The target is a Fur family transcriptional regulator from Ezakiella, and the binder is a 77-residue miniprotein.

Target sequence: MGLDRNQVKSILNDNGYKFTTPRRHIYNFFNTTKSHFTIQEAIAELEKDHDVGTATIYRNIVLFNKLGILDKVVLKDNVVRYEIKNIKRDHNHMICSCCGKVIETMRKPVPGLLKLAEDEGFLVEDYELNFYGLCKDCQKTCKCKEADKNKGACDH

Starting binder sequence: GRMVVDDILTAAEFLQAAALAPRLARDEKVDEVVFPLNFAPDERTQERARRFLEERGYRVEFERQPDGSWIVTVRRQ

Predicted starting complex, target first:
Amino acid sequence: MGLDRNQVKSILNDNGYKFTTPRRHIYNFFNTTKSHFTIQEAIAELEKDHDVGTATIYRNIVLFNKLGILDKVVLKDNVVRYEIKNIKRDHNHMICSCCGKVIETMRKPVPGLLKLAEDEGFLVEDYELNFYGLCKDCQKTCKCKEADKNKGACDH
Amino acid sequence: GRMVVDDILTAAEFLQAAALAPRLARDEKVDEVVFPLNFAPDERTQERARRFLEERGYRVEFERQPDGSWIVTVRRQ
Repeated sequence: MGLDRNQVKSILNDNGYKFTTPRRHIYNFFNTTKSHFTIQEAIAELEKDHDVGTATIYRNIVLFNKLGILDKVVLKDNVVRYEIKNIKRDHNHMICSCCGKVIETMRKPVPGLLKLAEDEGFLVEDYELNFYGLCKDCQKTCKCKEADKNKGACDH
Repeated sequence: GRMVVDDILTAAEFLQAAALAPRLARDEKVDEVVFPLNFAPDERTQERARRFLEERGYRVEFERQPDGSWIVTVRRQ
């Protein structure tokens, strides 16, 4: 999940830009597809469904990158692609073992863990940190609350 | 008129942006598209851009500036 619509609007407004119809179309395209696109690919798709010119799309993709709404991604093929700023990289997941609820929390830097990978010569491009436990509601009502102290008694 | 395409940091970005120059010129109704570069495009990069654009009726000029930067001008012939 990338930046939501209100976050994008706030970023634009804080920098003196309005969240215009062309900008909404561009945001929606990157946010719904969840993929990496070259500017050429994005223009081709956006021109199909919207009355938005090539230069308008180009300028706004560049603007969104300058403002941190879109990130550049360059893979081994050496082709520059853009993606919505990945909120997954900004959030970790907490999964309730009892009800299955997934809670997203703000991702904190983990420089010690990343340094260990870098010291091994591994280039970390991304990571996922998931916590498993009980949400606030299930701590009150789930019998697993007592079993978690013993670890082996819960079968949820 | 002309359109300036800035914020190009690498040869890969330049080649991808230059490939769009004919469409950008048509959409903006301008005679030229200009790419300021903060790096020196190597011979292979220059030749790839020329080949693509000249095949499509555009002339490409690579111009080194006194400060070491470059300006690339794509102009309809």

All structures and binding outcomes below are computational estimates drawn from predicted interfaces; nothing here has been measured in the laboratory.

Step 1 carries two mutations, D7W and A17L. In the starting design, which serves as the first template, the binder's Asp7 lies in a loop and forms a salt bridge with the target's Lys66. Ala17, on the binder's first helix, packs against the target's Tyr58. Computed binding stays about level, so the template is unchanged. Trp7 makes no steady contact with the target, while Leu17 still rests on Tyr58. Nearby, the binder's Met3 now reaches Tyr58 and its Asp6 gains contacts with Tyr58 and Val62, though Leu20 lets go of Tyr58. These gains may offset the lost charge pair, but the two mutations cannot be judged separately.

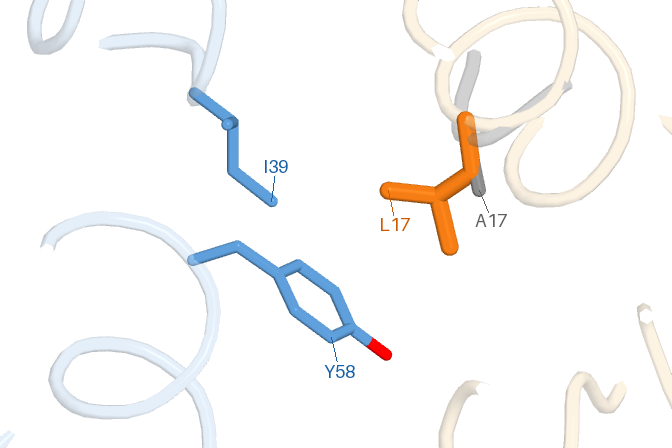
A17L in close-up, with the old side chain in gray, the new one in orange, and the target's Ile39 and Tyr58 in blue. Dashes in these pictures mark polar contacts in a single prediction; the description keeps to bonds found in a majority of the models.

Step 2 pairs A25D, on the first helix, with P36K, on the second strand. Neither Ala25 nor Pro36 has a steady contact with the target in the template. The pair underperforms the template in silico, and the template stands. The new side chains do not touch the target either. What changes is the binder's Asp27, which loses its packing on the target's Gly53 and Thr54 and its hydrogen bond to the backbone of Thr54. Asp25 adds a negative charge close in sequence to Asp27, which may disturb it, but the contacts do not settle which mutation is responsible.

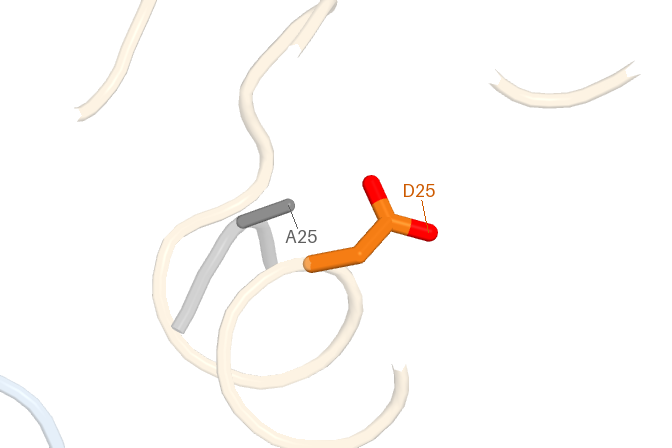
A25D in close-up, with no target residue close enough to be drawn.

Step 3 combines L24M and D27E, both on the first helix. Leu24 packs on the target's Thr54, Ala55 and Tyr58. Asp27 packs on Gly53 and Thr54, and its side chain hydrogen-bonds to the backbone of Thr54 and Ala55. The double mutant outperforms the template in silico and becomes the new template. Met24 keeps all of Leu24's contacts. Glu27 gives up Gly53 and the backbone of Ala55, but hydrogen-bonds to both the side chain and the backbone of Thr54, despite sitting near a like charge, the target's Glu47. Elsewhere, the binder's Val4 gains a backbone hydrogen bond to Arg59, and Gln16 shifts from Val80 to Ile39. The longer acid at 27 may engage Thr54 more fully, though L24M could share the credit.

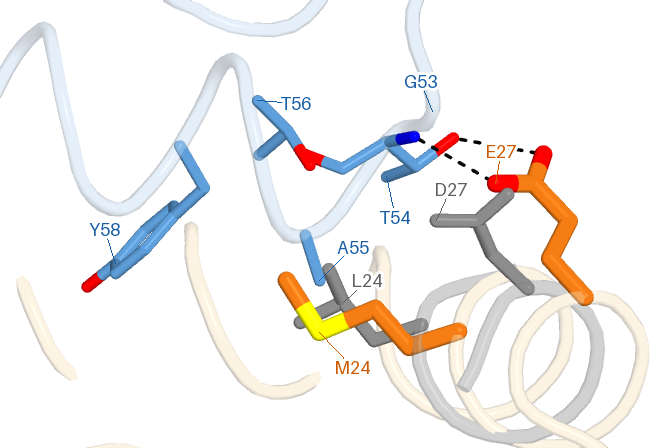
D27E and L24M in close-up, with the target's Gly53, Thr54, Ala55, Thr56 and Tyr58.

Step 4 brings V5R and R23H together. Val5, in a loop of the binder, packs on the target's Tyr58. Arg23, on the first helix, forms a salt bridge with the target's Glu47 and also hydrogen-bonds to and packs on Thr54. Computed binding goes down sharply, and the template is kept. The model no longer places the binder reliably, so there are no new contacts to read. One plausible reason is charge: Arg5 brings a positive group close to the target's Arg59, while histidine, shorter than arginine and often uncharged, is a poorer partner for Glu47. Either mutation, or both, could be at fault.

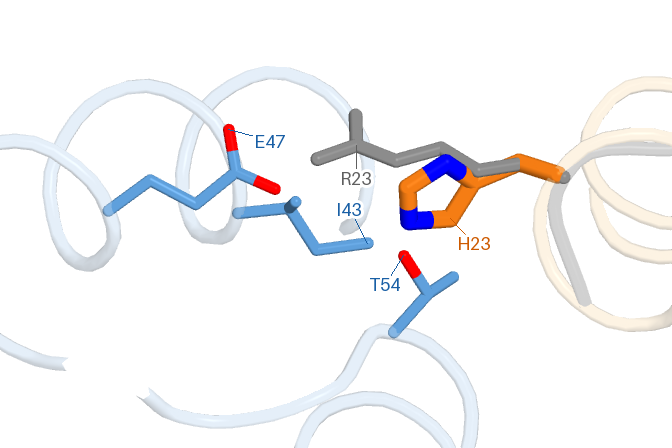
R23H laid onto the pose of the earlier design, with the target's Ile43, Glu47 and Thr54.

Step 5 is a single mutation, E27K. In the template, Glu27 hydrogen-bonds to the side chain and backbone of the target's Thr54 and packs on it, with the like-charged Glu47 close by. On charge alone, a lysine facing Glu47 might look attractive. Yet the mutant falls far below the template in silico, and the template remains. The predicted complex loses its definition altogether. A likely reading is that an acid at this position matters more for its bonding with Thr54 than the nearby like charge costs.

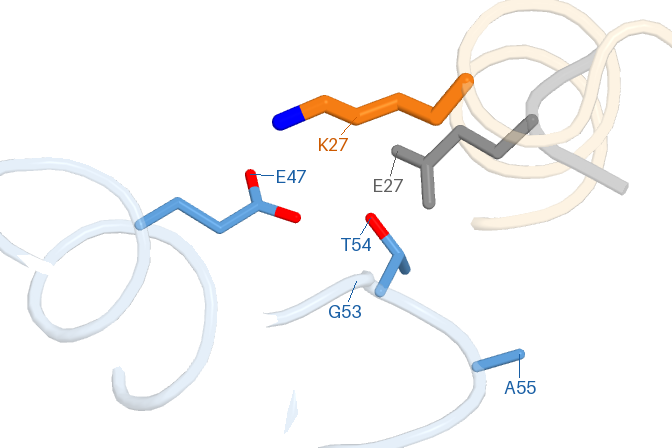
E27K in close-up, with the target's Glu47, Gly53, Thr54 and Ala55.

Step 6 changes one residue in the middle of the first helix, Q16R. Gln16 is polar but uncharged, and in the template it packs on the target's Ile39. With arginine there, computed binding drops by a large margin, and the template carries on. No trustworthy arrangement of the two chains emerges. Arginine is both bulkier than glutamine and charged, and either property may be unwelcome beside Ile39; this mutation alone cannot say which.

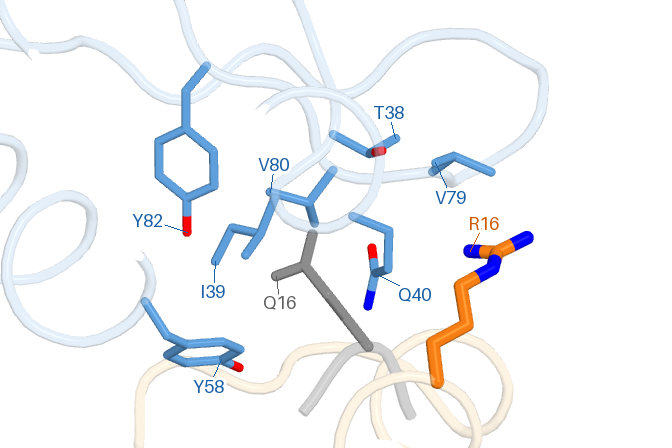
Q16R in close-up, with the target's Thr38, Ile39, Gln40, Tyr58, Val79, Val80 and Tyr82.

Step 7 returns to the same position with Q16F. The template is the same, so Gln16 again starts from its packing on the target's Ile39. Phenylalanine carries no charge and is hydrophobic, as Ile39 is. Even so, the mutant underperforms badly in silico, and the template does not change. Again the model cannot settle on a pose. Since a charged residue and an uncharged one both fare poorly here, what they share, a side chain bulkier than glutamine, is the simpler explanation.

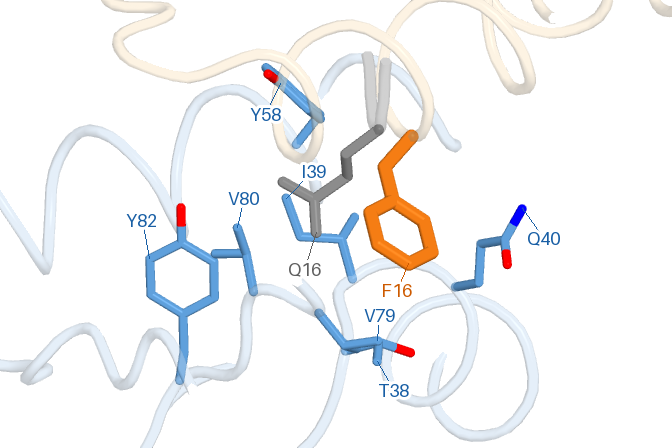
Q16F in close-up, with the target's Thr38, Ile39, Gln40, Tyr58, Val79, Val80 and Tyr82.

Step 8 joins V4W, on the first strand, with R23K, on the first helix. Val4 meets the target through its backbone, which hydrogen-bonds to Arg59. Arg23 has its salt bridge with Glu47 and its hydrogen bond to and packing on Thr54. Computed binding goes up, and this pair becomes the new template. Trp4 preserves the backbone hydrogen bond, but its large side chain shows no contact of its own with the target. Lys23 keeps the salt bridge and the hydrogen bond while losing the packing on Thr54. Retaining the positive charge at 23 fits with Glu47 opposite, but the listed contacts do not explain why the design improves.

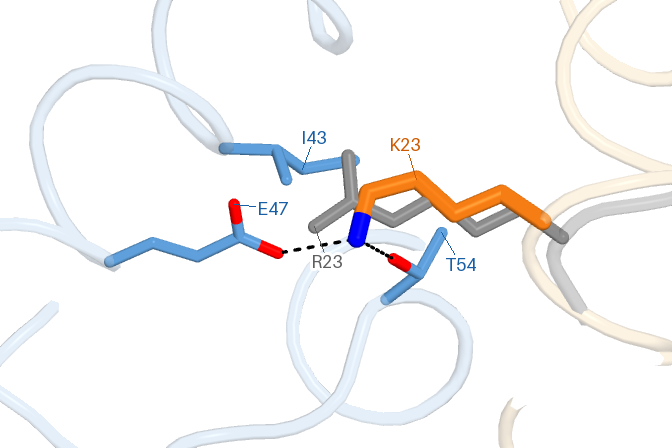
R23K in close-up, with the target's Ile43, Glu47 and Thr54.

Step 9 makes one mutation in the loop after the first strand, V5M. Val5 packs on the target's Tyr58. The mutant outperforms the template in silico and takes its place. Met5 covers Tyr58 and extends to Arg59 as well. On the helix, the binder's Glu13 regains packing on Val80, and Gln16 exchanges Ile39 for a hydrogen bond to the backbone of Val80. Methionine is longer than valine and still hydrophobic, which probably lets it cover more of the target's surface.

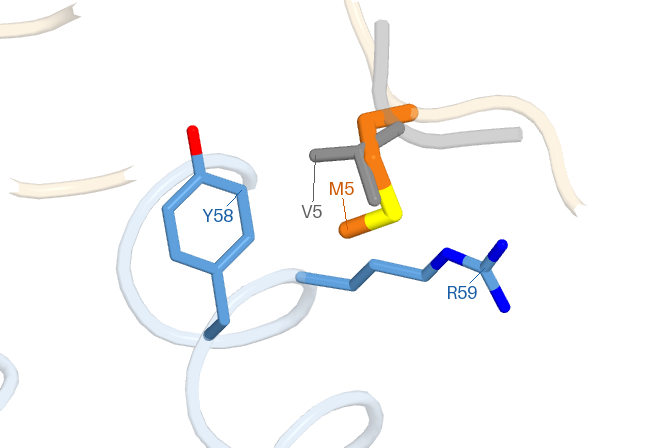
V5M in close-up, with the target's Tyr58 and Arg59.

Step 10 pairs M3I, on the first strand, with Q65L, on the third. Met3 only grazes the target's Ala55 and Arg59, and Gln65 has no steady contact. Computed binding is essentially unchanged, so the template holds. Ile3 makes the same light contacts, and Leu65 touches nothing on the target. Around them, the binder's Met5 adds Ala55 and Asp6 adds Val62, while Lys23 loses its hydrogen bond to Thr54. Two hydrophobic residues of similar size trading places at the edge of the interface would be expected to matter little.

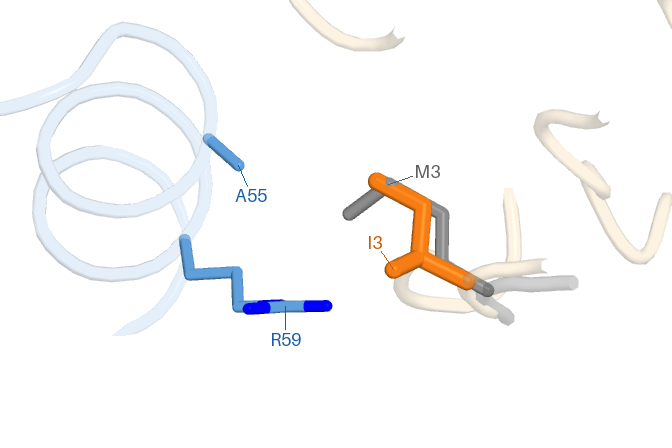
M3I in close-up, with the target's Ala55 and Arg59.

Step 11 is Q16Y. In the current template, Gln16 hydrogen-bonds through its side chain to the backbone of the target's Val80 and packs on that residue. Tyrosine is aromatic but carries a polar hydroxyl group, so it could in principle still form a hydrogen bond. The prediction is a steep loss, and the template stays in place. The modelled complex offers no dependable contacts. Polarity alone evidently does not rescue a large ring here, which again points to size as the likely problem.

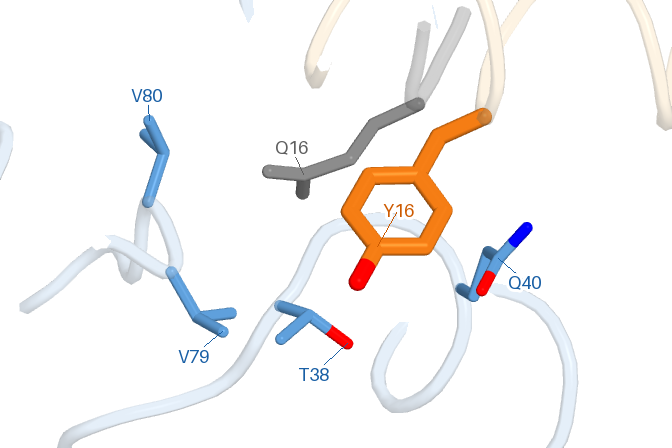
Q16Y in close-up, with the target's Thr38, Gln40, Val79 and Val80.

Step 12 combines A17S and E28V on the first helix. Ala17 packs on the target's Tyr58, and Glu28 packs on Ala55. The double mutant ranks far below the template in silico and is not carried forward. Its pose is too uncertain to interpret. Serine puts a polar group against the aromatic Tyr58, and valine removes a negative charge from the neighborhood of the target's Arg59. Either change could hurt, and nothing here separates them.

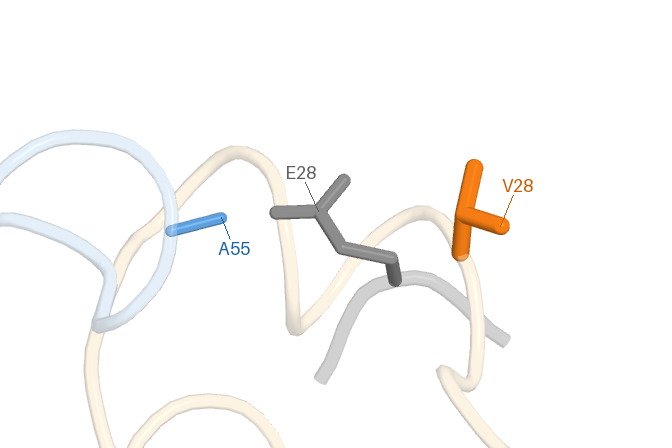
E28V laid onto the pose of the earlier design, with the target's Ala55.

Step 13 sets M5A beside Q16E. Met5 packs on the target's Tyr58 and Arg59; Gln16 hydrogen-bonds to the backbone of Val80 and packs there. Computed binding goes down by a wide margin, leaving the template as it was. Ala5 still touches Tyr58 but not Arg59, and the binder's Trp4 loses its backbone hydrogen bond to Arg59. Glu16 turns to Ile39, packing on it and hydrogen-bonding to its backbone. The shorter side chain at 5 may give up useful hydrophobic cover, but the share owed to each mutation is open.

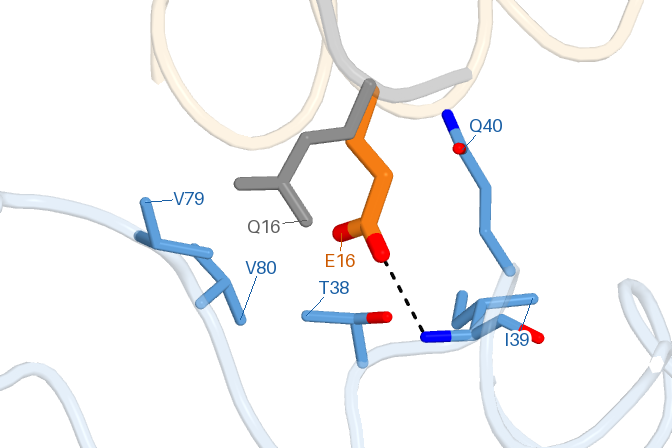
Q16E in close-up, in the variant that also carries M5A, with the target's Thr38, Ile39, Gln40, Val79 and Val80.

Step 14 tests Q16E by itself, against the same template and the same Gln16 contacts with Val80. The mutant underperforms, though less severely than the preceding pair, and the template is retained. Glu16 packs on the target's Ile39 and has no hydrogen bond, while the binder's Glu13 loses its packing on Val80. Glutamate is nearly the same size as glutamine, so its negative charge is the likely drawback. The comparison also suggests that M5A added to the loss in the pair.

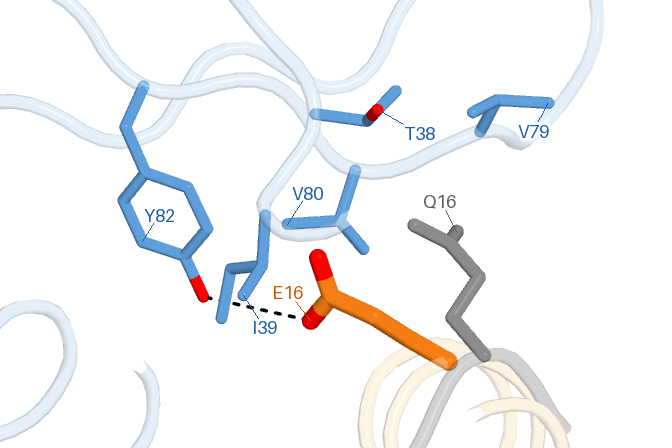
Q16E as a single mutation, with the target's Thr38, Ile39, Val79, Val80 and Tyr82.

Step 15 places K23L and E28D on the first helix. Lys23 forms a salt bridge with the target's Glu47 and hydrogen-bonds to and packs on Thr54; Glu28 packs on Ala55. In silico the pair falls below the template, which continues unchanged. Leu23 still packs on Thr54 but has neither the salt bridge nor the hydrogen bond. Asp28, one carbon shorter than glutamate, only skims Ala55. The missing positive charge opposite Glu47 is a reasonable suspect, with the weaker contact at 28 a possible contributor.

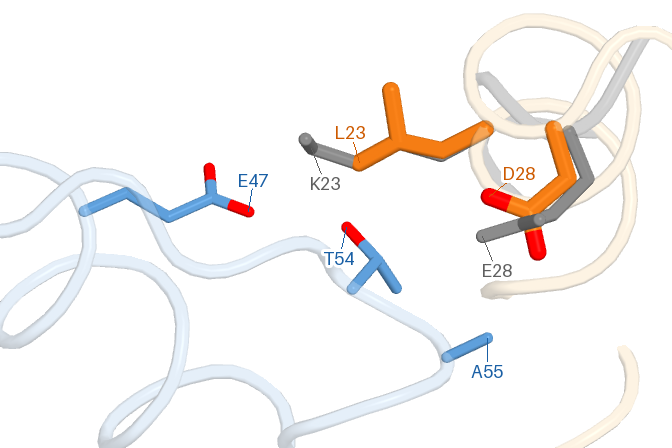
K23L and E28D in close-up, with the target's Glu47, Thr54 and Ala55.

Step 16 unites E13I and E27N, also on the first helix. Glu13 forms a salt bridge with the target's Lys72 and packs on Lys72 and Val80. Glu27 hydrogen-bonds to the side chain and backbone of Thr54 and packs on it. Computed binding collapses, and the template survives. No clear interface remains in the model. Both mutations replace an acid with an uncharged residue, and Ile13 cannot form a salt bridge with Lys72. That loss of charge is a plausible cause, though its weight at each position is unknown.

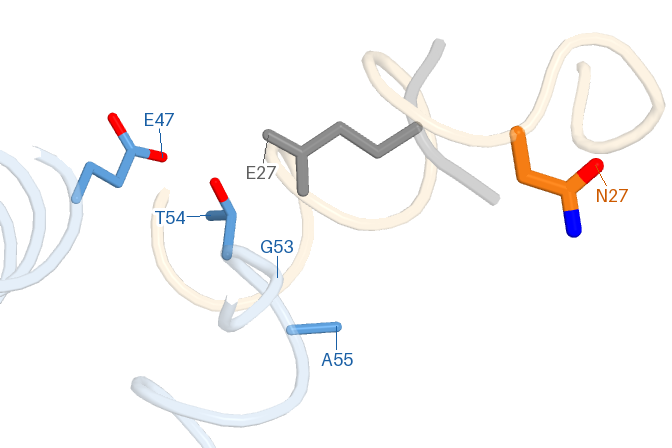
E27N laid onto the pose of the earlier design, with the target's Glu47, Gly53, Thr54 and Ala55.

Step 17 links D6E, in the loop, with M24I, on the first helix. Asp6 forms a salt bridge with the target's Lys66, and Met24 packs on Thr54, Ala55 and Tyr58. The result is level with the template, which therefore stays. Glu6 switches its salt bridge to Arg59 and packs on Arg59 and Val62. Ile24 holds Thr54 and Ala55 but not Tyr58. An acid at 6 can evidently find either of two positive partners, which may balance the contact lost at 24.

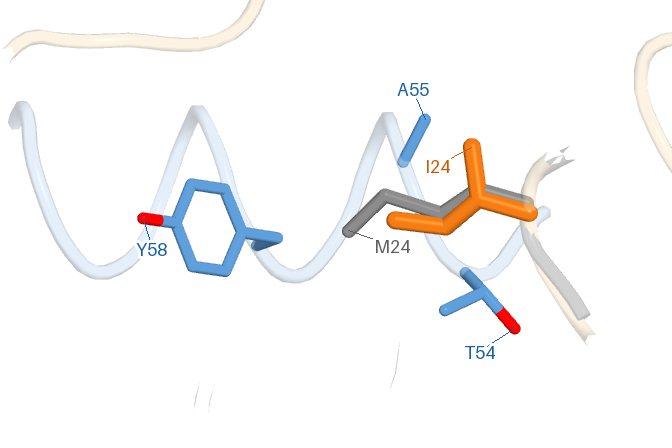
M24I in close-up, with the target's Thr54, Ala55 and Tyr58.

The overall best is therefore the template set at step 9. It differs from the starting design by V4W, V5M, R23K, L24M and D27E, and its computed binding is far better.

Final binder sequence: GRMWMDDILTAAEFLQAAALAPKMAREEKVDEVVFPLNFAPDERTQERARRFLEERGYRVEFERQPDGSWIVTVRRQ

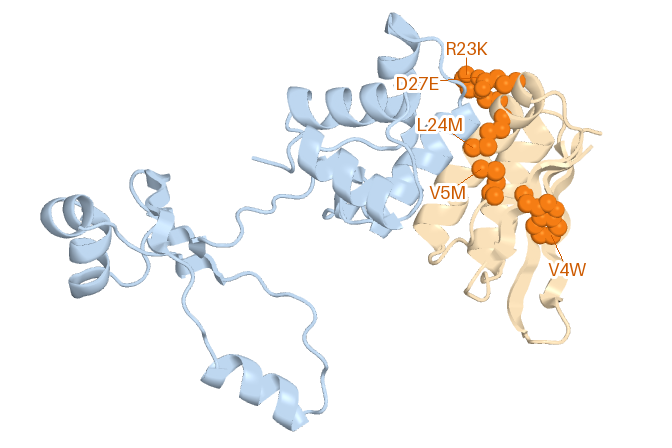
The whole final complex, with the target in pale blue, the binder in pale orange, and the side chains that differ from the start as orange spheres.

What the predictions favor for this target is a helix with well-placed charges and modest side chains, supported by a hydrophobic loop. The clearest evidence is at binder position 16, beside the target's Ile39 and Val80. Glutamine suits it best of the residues tried: arginine, phenylalanine and tyrosine each bring a large loss on their own, and glutamate a plain one. Bulk and charge are both best avoided there.

Position 27 calls for an acid that can bond with Thr54. Lysine alone is strongly disfavored, asparagine fares badly in a pair, and glutamate appears in a pair that improves on aspartate. Position 23 seems to want a positive charge facing Glu47, since lysine and arginine both serve, while histidine and leucine occur only in losing pairs. Glu13, opposite Lys72, looks worth keeping, though its replacement was tested only alongside another mutation.

In the loop, position 5 favors a long hydrophobic side chain over Tyr58 and Arg59. Methionine improves on valine by itself; alanine and arginine appear only in pairs that lose. Position 17 accepts alanine, and leucine in a pair that holds level, whereas serine falls in a losing pair. Glutamate at 28 is the safer choice, as valine and aspartate both appear in losing pairs. Position 24 tolerates leucine, methionine or isoleucine against Thr54 and Ala55, and position 6 tolerates either acid near Lys66 and Arg59.

Two cautions remain. Tryptophan at 4 belongs to an improved pair, but its contacts do not show why. And the loss with A25D and P36K is a reminder that residues which never touch the target can still weaken a predicted interface.